# Reading an antibody interface on a Paenibacillus regulator

The surface covered by this antibody Fv combined a helical face, where hydrophobic side chains lay among acidic ones, with a loop near the target's N-terminus. The target was a predicted transcriptional regulator from Paenibacillus, or possibly one domain of it. All structures were predicted, and every outcome was computed from them rather than measured.

Target sequence: MGMTVIKTMGELIQDTRRALDITLTQLSEMSGIPKGTISKIEKGDVKRPEFETIRPLAMVLKIPLETLIDYYIETGLLINQQNTI

Starting antibody: VH: QVQLVQSGAEVKKPGASVKVSCKASGYDIRFDPMHWVRQAPGQGLEWMGYIFSIFREIKYNEKFKGKATMTSDTSASTAYMELSSLRSDDTAVYYCARARRPRTDVLAYWGQGTTVTVSS VL: DIVMTQSPSTLSASVGDRVTITCKASQSISNRLAWYQQKPGKAPKLLISDASKLQSGVPSRFSGSGSGTEFTLTISSLQPDDFATYFCQQALRPPLTFGQGTKLEIK

A model of the two together, with the target as the first chain:
């Protein structure tokens, strides 16, 4: 059986960027966020990225603010659930 | 405010196909799954699958694989479901429904339904 | 597939009655259960998610309870607007499945 679909904020950023055919380098230049930071955020390697770091990424990608807030909050809830110890 | 408006009723002969549209307003359809649910006359609800456009993810109920094809045109804010090789037991009301972010299998918003009638 | 079984199939009641509709899952679904109301010729309306979480705009006379395999929808004091068909749905995993429905009729 499959699991309920769970999508993180990092997955949203990555797949939106890919759907627009924008490279990590292009997103970095357009947003002012370092390419390595973007890559880590997309992969979920940054546990709790600051909202003001991810907001410029979403603005370049034309992700609506309400969508970004929803994904950001839920990604934080998923991280907290995984931190059971 | 979120609204889902479906295309009008269809009458088809067996063997034909039909494409039902679902136009969304009040949100961006890329970022939430769009589900399809059918209801045969006098019957209960049957989940057909979803399309999650931004992730390029489509999941079909196995019962409808090969029968239903889900697509979307996100620039037109419209989801589609095509039914092929129609039979009389495909007669039903077909609903589109928006799942609520983030976990996305609770159907908070529904289209008005599209009646598809298949008769000879 | 997770089979959802509702009881009763039809329920006759009067305005002001307390009514209870039961939904049973063929395997544990934790609290991942939703309740819908459907009136003739209309789309279903979401009432309750996560077994007990009342949706915005739904009257407080509706409540849900249960976890695991057994769930109830309760209407504490039936109103004329509440005569409809009610469906439960498991929201644990695909394929999403619905109970067969409970038709609530005026006595």
């Amino acid at each position: 059986m499959g699991m309920t679909v769970i999508k993180t904020m990092g997955e949203l950023i990555q797949d939106t960027r890919r759907a627009l055919d924008i490279t990590l380098t292009q997103l970095s230049e357009m947003s002012g966020i370092p390419k390595g930071t973007i890559s880590k955020i997309e992969k979920g390697d940054v546990k709790r990225p600051e909202f003001e770091t991810i907001r410029p990424l979403a603005m370049v990608l034309k992700i609506p603010l309400e969508t970004l807030i929803d994904y950001y909050i839920e990604t934080g809830l998923l991280i907290n659930q995984q931190n059971t110890i | 405010q979120v609204q889902l408006v479906q295309s009008g009723a269809e009458v088809k002969k067996p063997g034909a196909s039909v494409k039902v549209s679902c136009k969304a307003s009040g949100y961006d359809i890329r970022f939430d799954p769009m589900h399809w649910v059918r209801q045969a006359p006098g019957q209960g609800l049957e989940w057909m699958g979803y399309i999650f456009s931004i992730f390029r993810e489509i999941k079909y109920n196995e019962k409808f694989k090969g029968k239903a094809t889900m697509t979307s045109d996100t620039s037109a804010s419209t989801a589609y479901m095509e039914l092929s090789s129609l039979r009389s037991d495909d007669t039903a009301v077909y609903y589109c429904a928006r799942a609520r972010r983030p976990r996305t299998d609770v159907l908070a918003y529904w289209g008005q339904g599209t009646t598809v009638t298949v008769s000879s | 597939d997770i089979v959802m079984t509702q009881s009763p199939s039809t329920l006759s009641a009067s305005v002001g009655d307390r009514v209870t509709i039961t939904c049973k899952a063929s395997q544990s679904i934790s609290n991942r259960l939703a309740w819908y109301q459907q009136k003739p010729g209309k789309a279903p309306k979401l009432l309750i998610s996560d077994a007990s979480k009342l949706q915005s705009g739904v009257p407080s006379r509706f409540s849900g309870s249960g976890s695991g395999t057994e769930f109830t929808l309760t209407i504490s004091s039936l109103q004329p607007d509440d005569f409809a068909t009610y469906f439960c749905q498991q929201a644990l995993r695909p394929p999403l499945t619905f109970g067969q429905g409970t038709k609530l009729e005026i006595k």

Residues are numbered sequentially along each chain, not by an antibody convention. At the start, heavy-chain CDR-H1 and CDR-H2 brought hydrophobic side chains to the helices, CDR-H2 also reached target V5 and K7, and CDR-H3 spanned from target T4 to E74. A script chose the swaps, making each candidate from the current lead, the best design up to that point.

## The N-terminal loop and its neighbours

The first candidate carried heavy-chain F52L/P102N. F52 had rested against target V5 and K7, and P102 against target E74. In the event of these swaps, affinity was predicted to decrease sharply. No reliable binding arrangement emerged, so contacts could not explain the loss. Removing either the aromatic ring or proline's backbone restraint may have mattered.

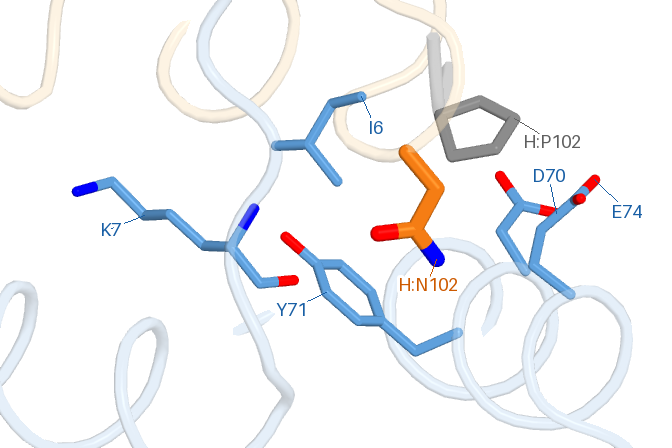
Heavy-chain P102N near target I6, K7, D70, Y71 and E74, with the old side chain gray, the new one orange and target residues blue. Each close-up shows one of several predicted models, with close polar atoms joined by dashes; the text counts only contacts that most of the models share.

Light-chain P94L altered a CDR-L3 proline that had no lasting contact with the target. With it swapped in, the antibody ended up a stronger predicted binder and became the current lead. L94 lay against target T4 and made a backbone-to-backbone hydrogen bond with target G2. Light-chain L92 and heavy-chain T104 gained hydrogen bonds to the backbones of target T4 and V5, respectively. Proline lacks an amide hydrogen and restricts the backbone, so replacing it probably helped the loops pair.

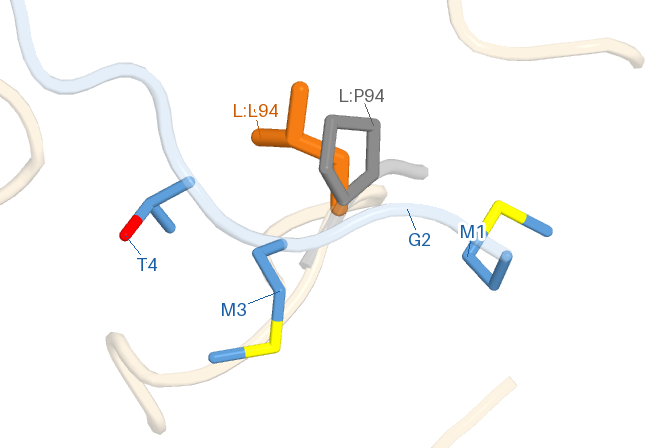
Light-chain P94L beside target M1, G2, M3 and T4.

Next came light-chain A91I/L94T. A91 had only grazed target T4, while L94 met target G2 and T4. Swapped into the current lead, the pair did not appreciably alter modelled binding and was not kept. I91 hydrogen-bonded through its backbone to target T4, and T94 retained the backbone pairing with target G2 while adding a side-chain bond. These polar gains may have merely offset the lost leucine packing.

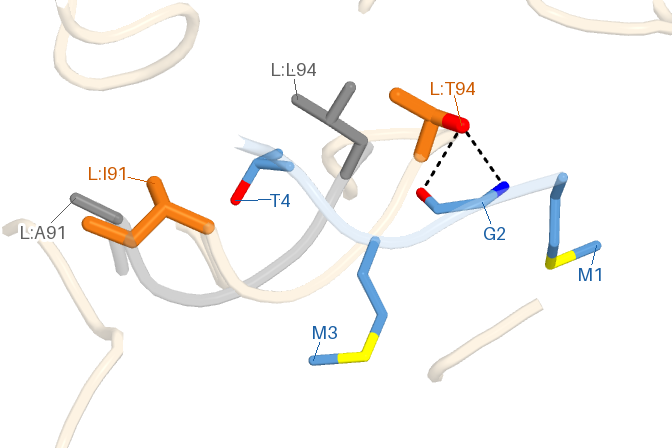
Light-chain A91I/L94T beside target M1, G2, M3 and T4.

## The helical face under CDR-H1 and CDR-H2

Heavy-chain F55Q/E57W arrived with light-chain L94Q. F55 had nestled among target K7, E11, L12, D15 and Y71, E57 had formed a salt bridge with target K7, and L94 had met target G2 and T4. With these swaps, affinity was expected to decrease greatly. The antibody could not be placed with confidence. Losing a well-packed ring and a complementary charge together was a plausible cause, though no swap could be singled out.

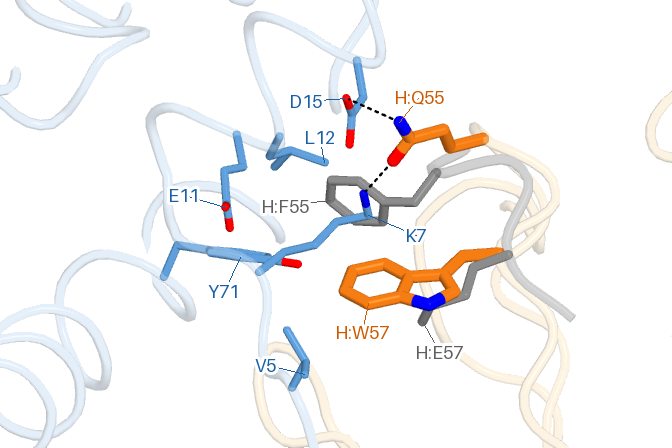
Heavy-chain F55Q/E57W with target V5, K7, E11, L12, D15 and Y71.

Another candidate combined heavy-chain F31R/F55Y/P102L. F31 had sat among target L12, I63, P64 and T67, its backbone bonded to target Y71. F55 had occupied the site beside target L12, and P102 had touched target E74. With all three swapped in, the antibody ended up a much weaker predicted binder, with no dependable docking geometry. Arginine probably suited the largely nonpolar F31 site poorly, but the other swaps could also have been responsible.

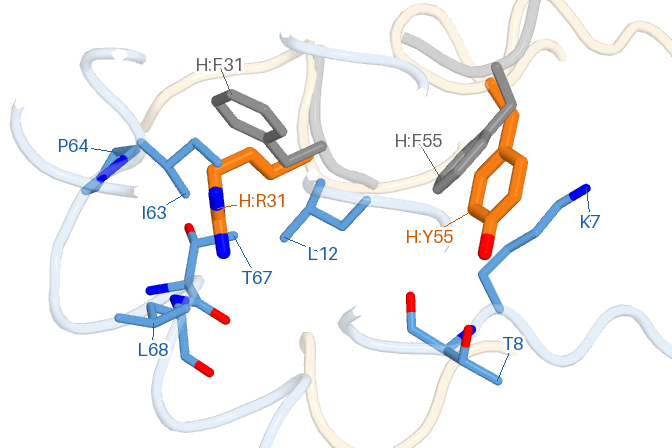
Heavy-chain F31R/F55Y laid onto the earlier design's pose, with target K7, T8, L12, I63, P64, T67 and L68.

Heavy-chain I54R/P102R replaced residues that had leaned on target T16 and E74, respectively. Swapped into the current lead, the arginines severely impaired predicted binding, and no trustworthy contacts could be read. Although the target offered acidic residues nearby, positive charge apparently did not compensate for replacing compact side chains with long, flexible ones.

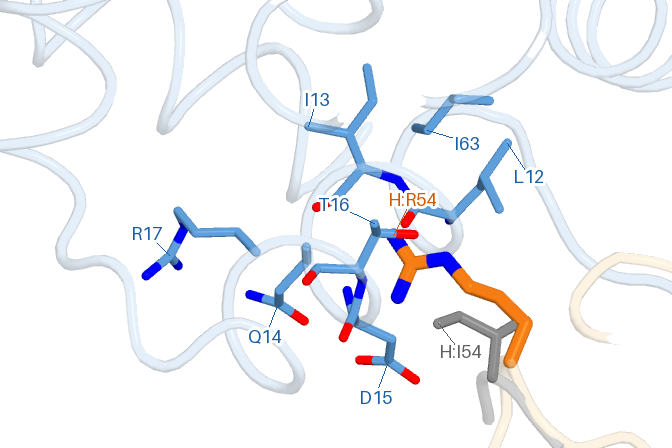
Heavy-chain I54R laid onto the earlier design's pose, with target L12 through R17 and I63.

Heavy-chain F55Y was then tried alone, at the ring surrounded by target K7, E11, L12, D15 and Y71. In the event of this swap, affinity was predicted to fall steeply. The complex had no well-defined arrangement. Tyrosine adds only a hydroxyl, so the site may have lacked the room or a hydrogen-bond partner for it. This swap could by itself have accounted for the loss with heavy-chain F31R/F55Y/P102L.

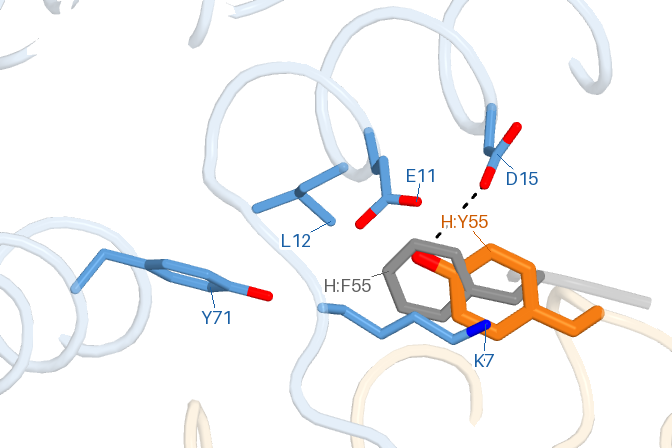
Heavy-chain F55Y among target K7, E11, L12, D15 and Y71.

## Between the N-terminal loop and the acidic helix

Heavy-chain D105L replaced a CDR-H3 aspartate that had touched and hydrogen-bonded to target T4. With leucine swapped in, the antibody ended up a weaker predicted binder. L105 still touched target T4 but could not form the side-chain bond, and heavy-chain T104 lost its bond to target V5. Heavy-chain R103 gained contacts with target K7 and Y71, apparently too little compensation in a pose that favored polar anchoring of the loop.

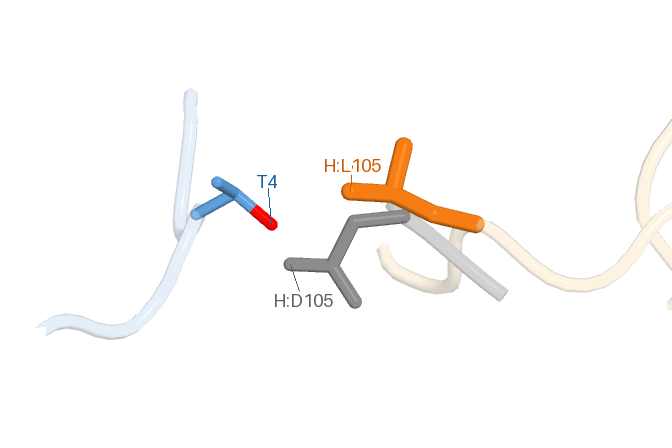
Heavy-chain D105L beside target T4.

Heavy-chain D32Y/R103G came with the light-chain reversion L94P. Neither D32 nor R103 had engaged the target consistently, whereas L94 had met target G2 and T4. Swapped in together, the changes boosted computed binding, and this candidate became the current lead.

The pose shifted. Heavy-chain Y32 lay against target T67 and D70 and hydrogen-bonded to them, while heavy-chain G103 just brushed target T4 and E74. Light-chain P94 rested on target M3, and the backbone bonds that had come with light-chain P94L disappeared. Tyrosine's reach and hydroxyl plausibly suited the polar edge of the helix, and glycine may have let CDR-H3 adjust, but their contributions were not separated.

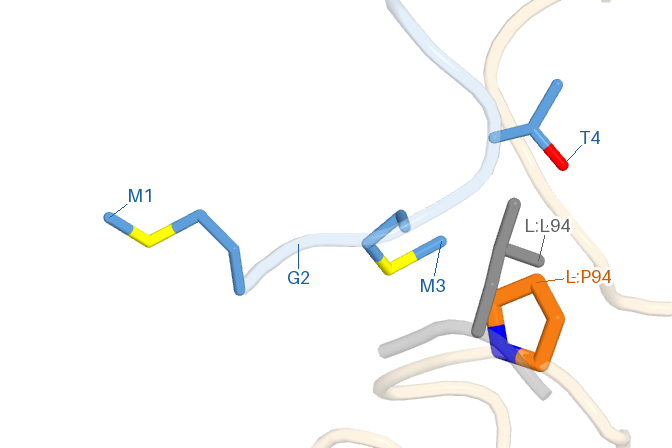
Light-chain L94P beside target M1, G2, M3 and T4.

Heavy-chain E57D/D105L followed. E57 had paired with target K7, and D105 in this pose had touched target M3 and hydrogen-bonded to target T4. With these swaps, affinity was expected to stay roughly put, and the current lead stood. The shorter D57 preserved the salt bridge, while L105 settled against target V5. In the shifted pose, this hydrophobic partner may have repaid the lost hydrogen bonding, although opposing effects of the swaps could not be excluded.

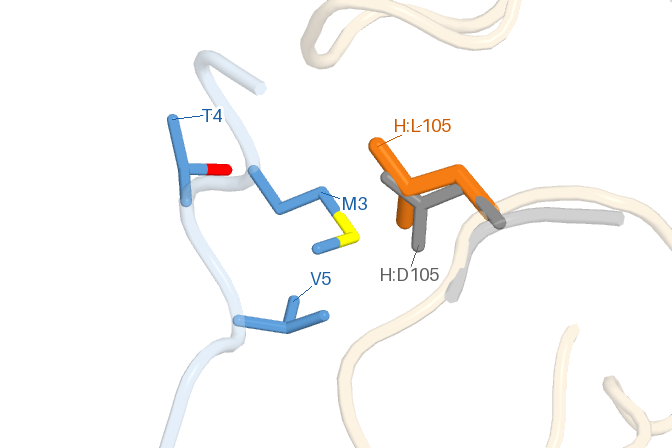
Heavy-chain D105L with target M3, T4 and V5.

The next candidate carried heavy-chain F52H/D105L. F52 had lain against target K7, and D105 had held target M3 and T4. With both swapped in, the antibody ended up a stronger predicted binder and became the current lead. H52 hydrogen-bonded to target Y71, while L105 and light-chain P94 both met target V5. Histidine offers a flat ring with polar nitrogens. Because D105L had brought no gain in earlier candidates, the new bond was an attractive explanation, but F52H was never tested alone.

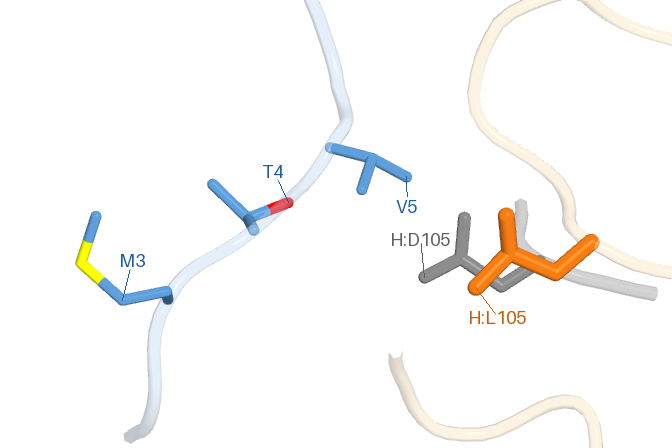
Heavy-chain D105L near target M3, T4 and V5.

## The helical face and its rim

Heavy-chain I54Y enlarged the residue that had rested on target T16. Swapped into the current lead, it greatly impaired modelled binding. Y54 touched target L12 and T16 and hydrogen-bonded to the latter, but heavy-chain F55 lost target Y71 and heavy-chain E57 lost its salt bridge to target K7. The larger ring probably won its local contacts by displacing the rest of CDR-H2.

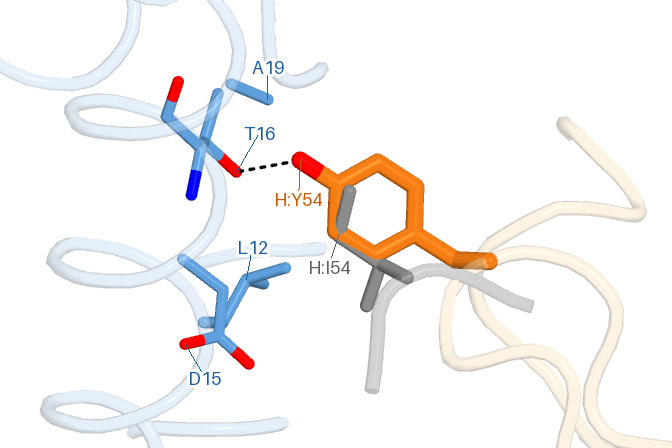
Heavy-chain I54Y with target L12, D15, T16 and A19.

Heavy-chain R30W/F55P was combined with light-chain P94L. R30 had skimmed target T16, L20, L61 and K62, F55 had filled its site between target K7 and Y71, and P94 had touched target V5. In the event of these swaps, affinity was predicted to decrease sharply. W30 reached target A19, but P55 retained only target D15, L94 found no stable partner, and the salt bridge to target K7 vanished. A new contact at the rim seemed unable to replace the phenylalanine's broad packing.

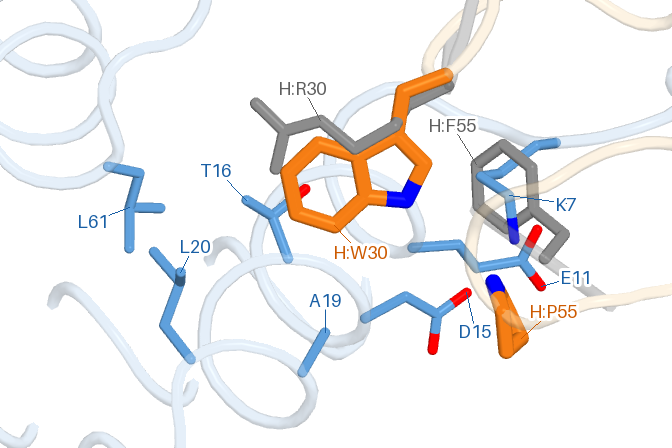
Heavy-chain R30W/F55P with target K7, E11, D15, T16, A19, L20 and L61.

Then came heavy-chain F31Y/Y32E/I54V. F31 had contacted target L12, T16, I63, P64, T67 and Y71, Y32 had held target T67 and D70, and I54 had touched target T16. With these swapped in, the antibody ended up a far weaker predicted binder. The pose moved, taking Y31 to target E66, I69 and D70, and V54 to target Y72 and I73. E32 made no persistent contact. A hydroxyl in the nonpolar site and a carboxylate near target D70 could each have encouraged the displacement.

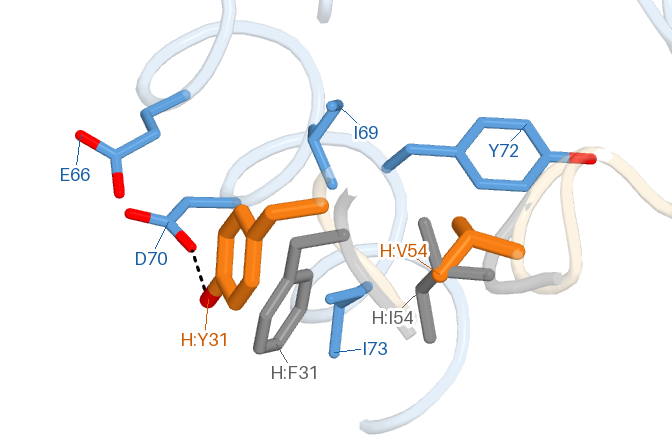
Heavy-chain F31Y/I54V with target E66, I69, D70, Y72 and I73, the old binder laid onto the new pose.

Heavy-chain Y32W changed only the tyrosine that had touched and hydrogen-bonded to target T67 and D70. Swapped into the current lead, it severely impaired predicted binding. W32 scarcely reached either residue, and CDR-H3 lost contacts with target D70 and E74. An aromatic ring alone was apparently insufficient, as tryptophan is bulkier and cannot place a polar group where tyrosine puts its hydroxyl.

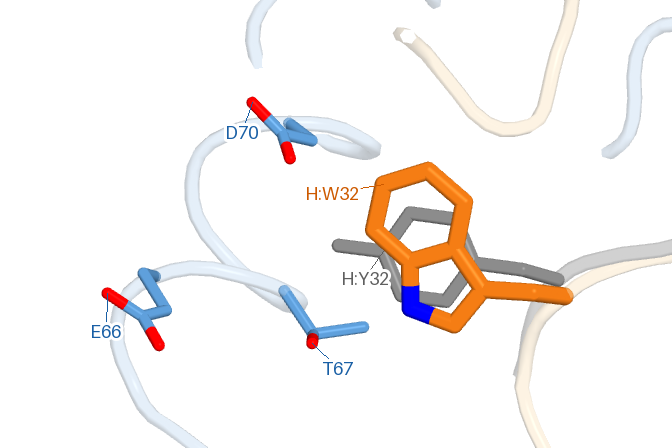
Heavy-chain Y32W beside target E66, T67 and D70.

Heavy-chain G103E was paired with light-chain P94L. In the current lead, the G103 backbone had hydrogen-bonded to target E74, and P94 had rested on target V5. With these swaps, affinity was expected to drop greatly. E103 lay against target I6 and E74, while L94 only grazed target G2 and T4. Heavy-chain R101 lost its packing against target D70 and E74, along with its salt bridge to the latter. Placing one carboxylate beside another probably disturbed this network, though the light-chain swap may have contributed.

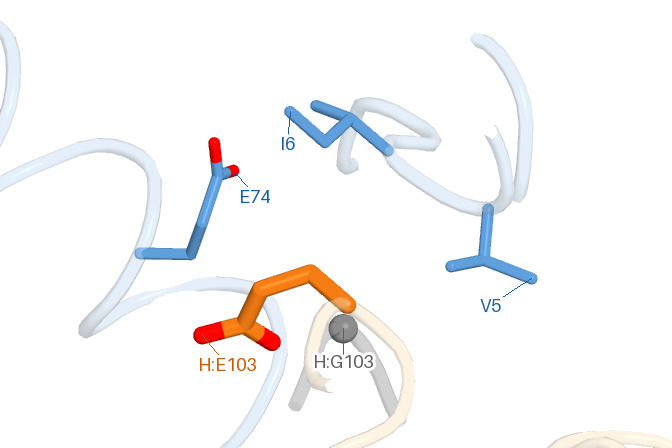
Heavy-chain G103E with target V5, I6 and E74.

Heavy-chain R30Y/F31L/Y32F altered consecutive CDR-H1 residues. R30 had skimmed the rim around target L20, F31 had filled the site around target L12 and I63, and Y32 had bonded to target T67 and D70. With the trio swapped in, the antibody ended up a much weaker predicted binder. Its placement was too uncertain to reveal contacts. Losing the ring at heavy-chain position 31 or the hydroxyl at 32 was a plausible cause, however conservative those swaps looked.

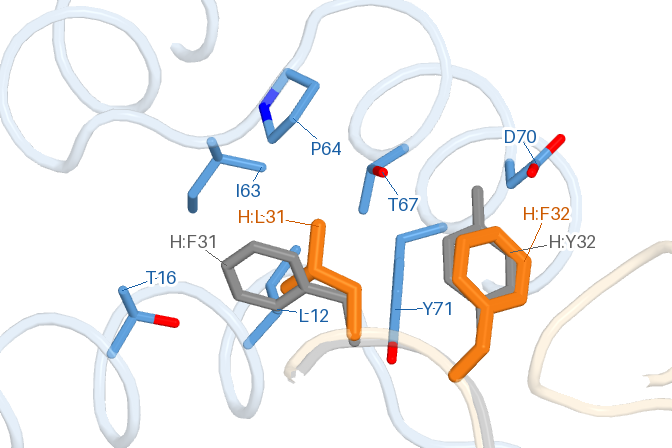
Heavy-chain F31L/Y32F laid onto the earlier design's pose, with target L12, T16, I63, P64, T67, D70 and Y71.

## The interface as a whole

The best design was the candidate that added heavy-chain F52H/D105L. Relative to the start, it carried heavy-chain D32Y/F52H/R103G/D105L with the original light chain, and it was predicted to bind far more strongly.

Final antibody: VH: QVQLVQSGAEVKKPGASVKVSCKASGYDIRFYPMHWVRQAPGQGLEWMGYIHSIFREIKYNEKFKGKATMTSDTSASTAYMELSSLRSDDTAVYYCARARRPGTLVLAYWGQGTTVTVSS VL: DIVMTQSPSTLSASVGDRVTITCKASQSISNRLAWYQQKPGKAPKLLISDASKLQSGVPSRFSGSGSGTEFTLTISSLQPDDFATYFCQQALRPPLTFGQGTKLEIK

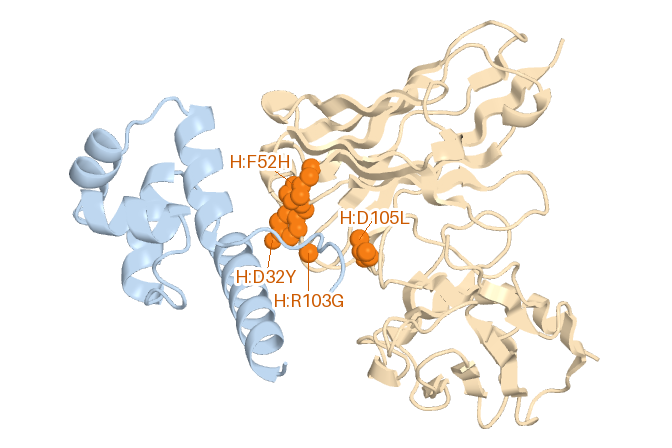
The whole final complex, with the target pale blue, the binder pale orange and side chains that differ from the start shown as orange spheres.

On the helical face, the predictions favored phenylalanine at heavy-chain 31 and 55, both against target L12, with isoleucine at heavy-chain 54 over target T16. Polar partners surrounded this core: heavy-chain Y32 for target T67 and D70, heavy-chain H52 for target Y71, an acidic residue at heavy-chain 57 for target K7, and heavy-chain R101 for target E74. Heavy-chain P102 and G103 fitted against the acidic helix, although neither position was varied alone. In the final pose, heavy-chain L105 and light-chain P94 gave target V5 nonpolar cover, whereas the earlier pose had preferred aspartate and leucine at those positions.

The predictions most clearly disfavored an added hydroxyl at heavy-chain 55, a bulky ring at heavy-chain 54 and tryptophan at heavy-chain 32. Combined swaps also argued, less directly, against replacing heavy-chain F31 or P102, and against putting negative charge beside target D70 or E74.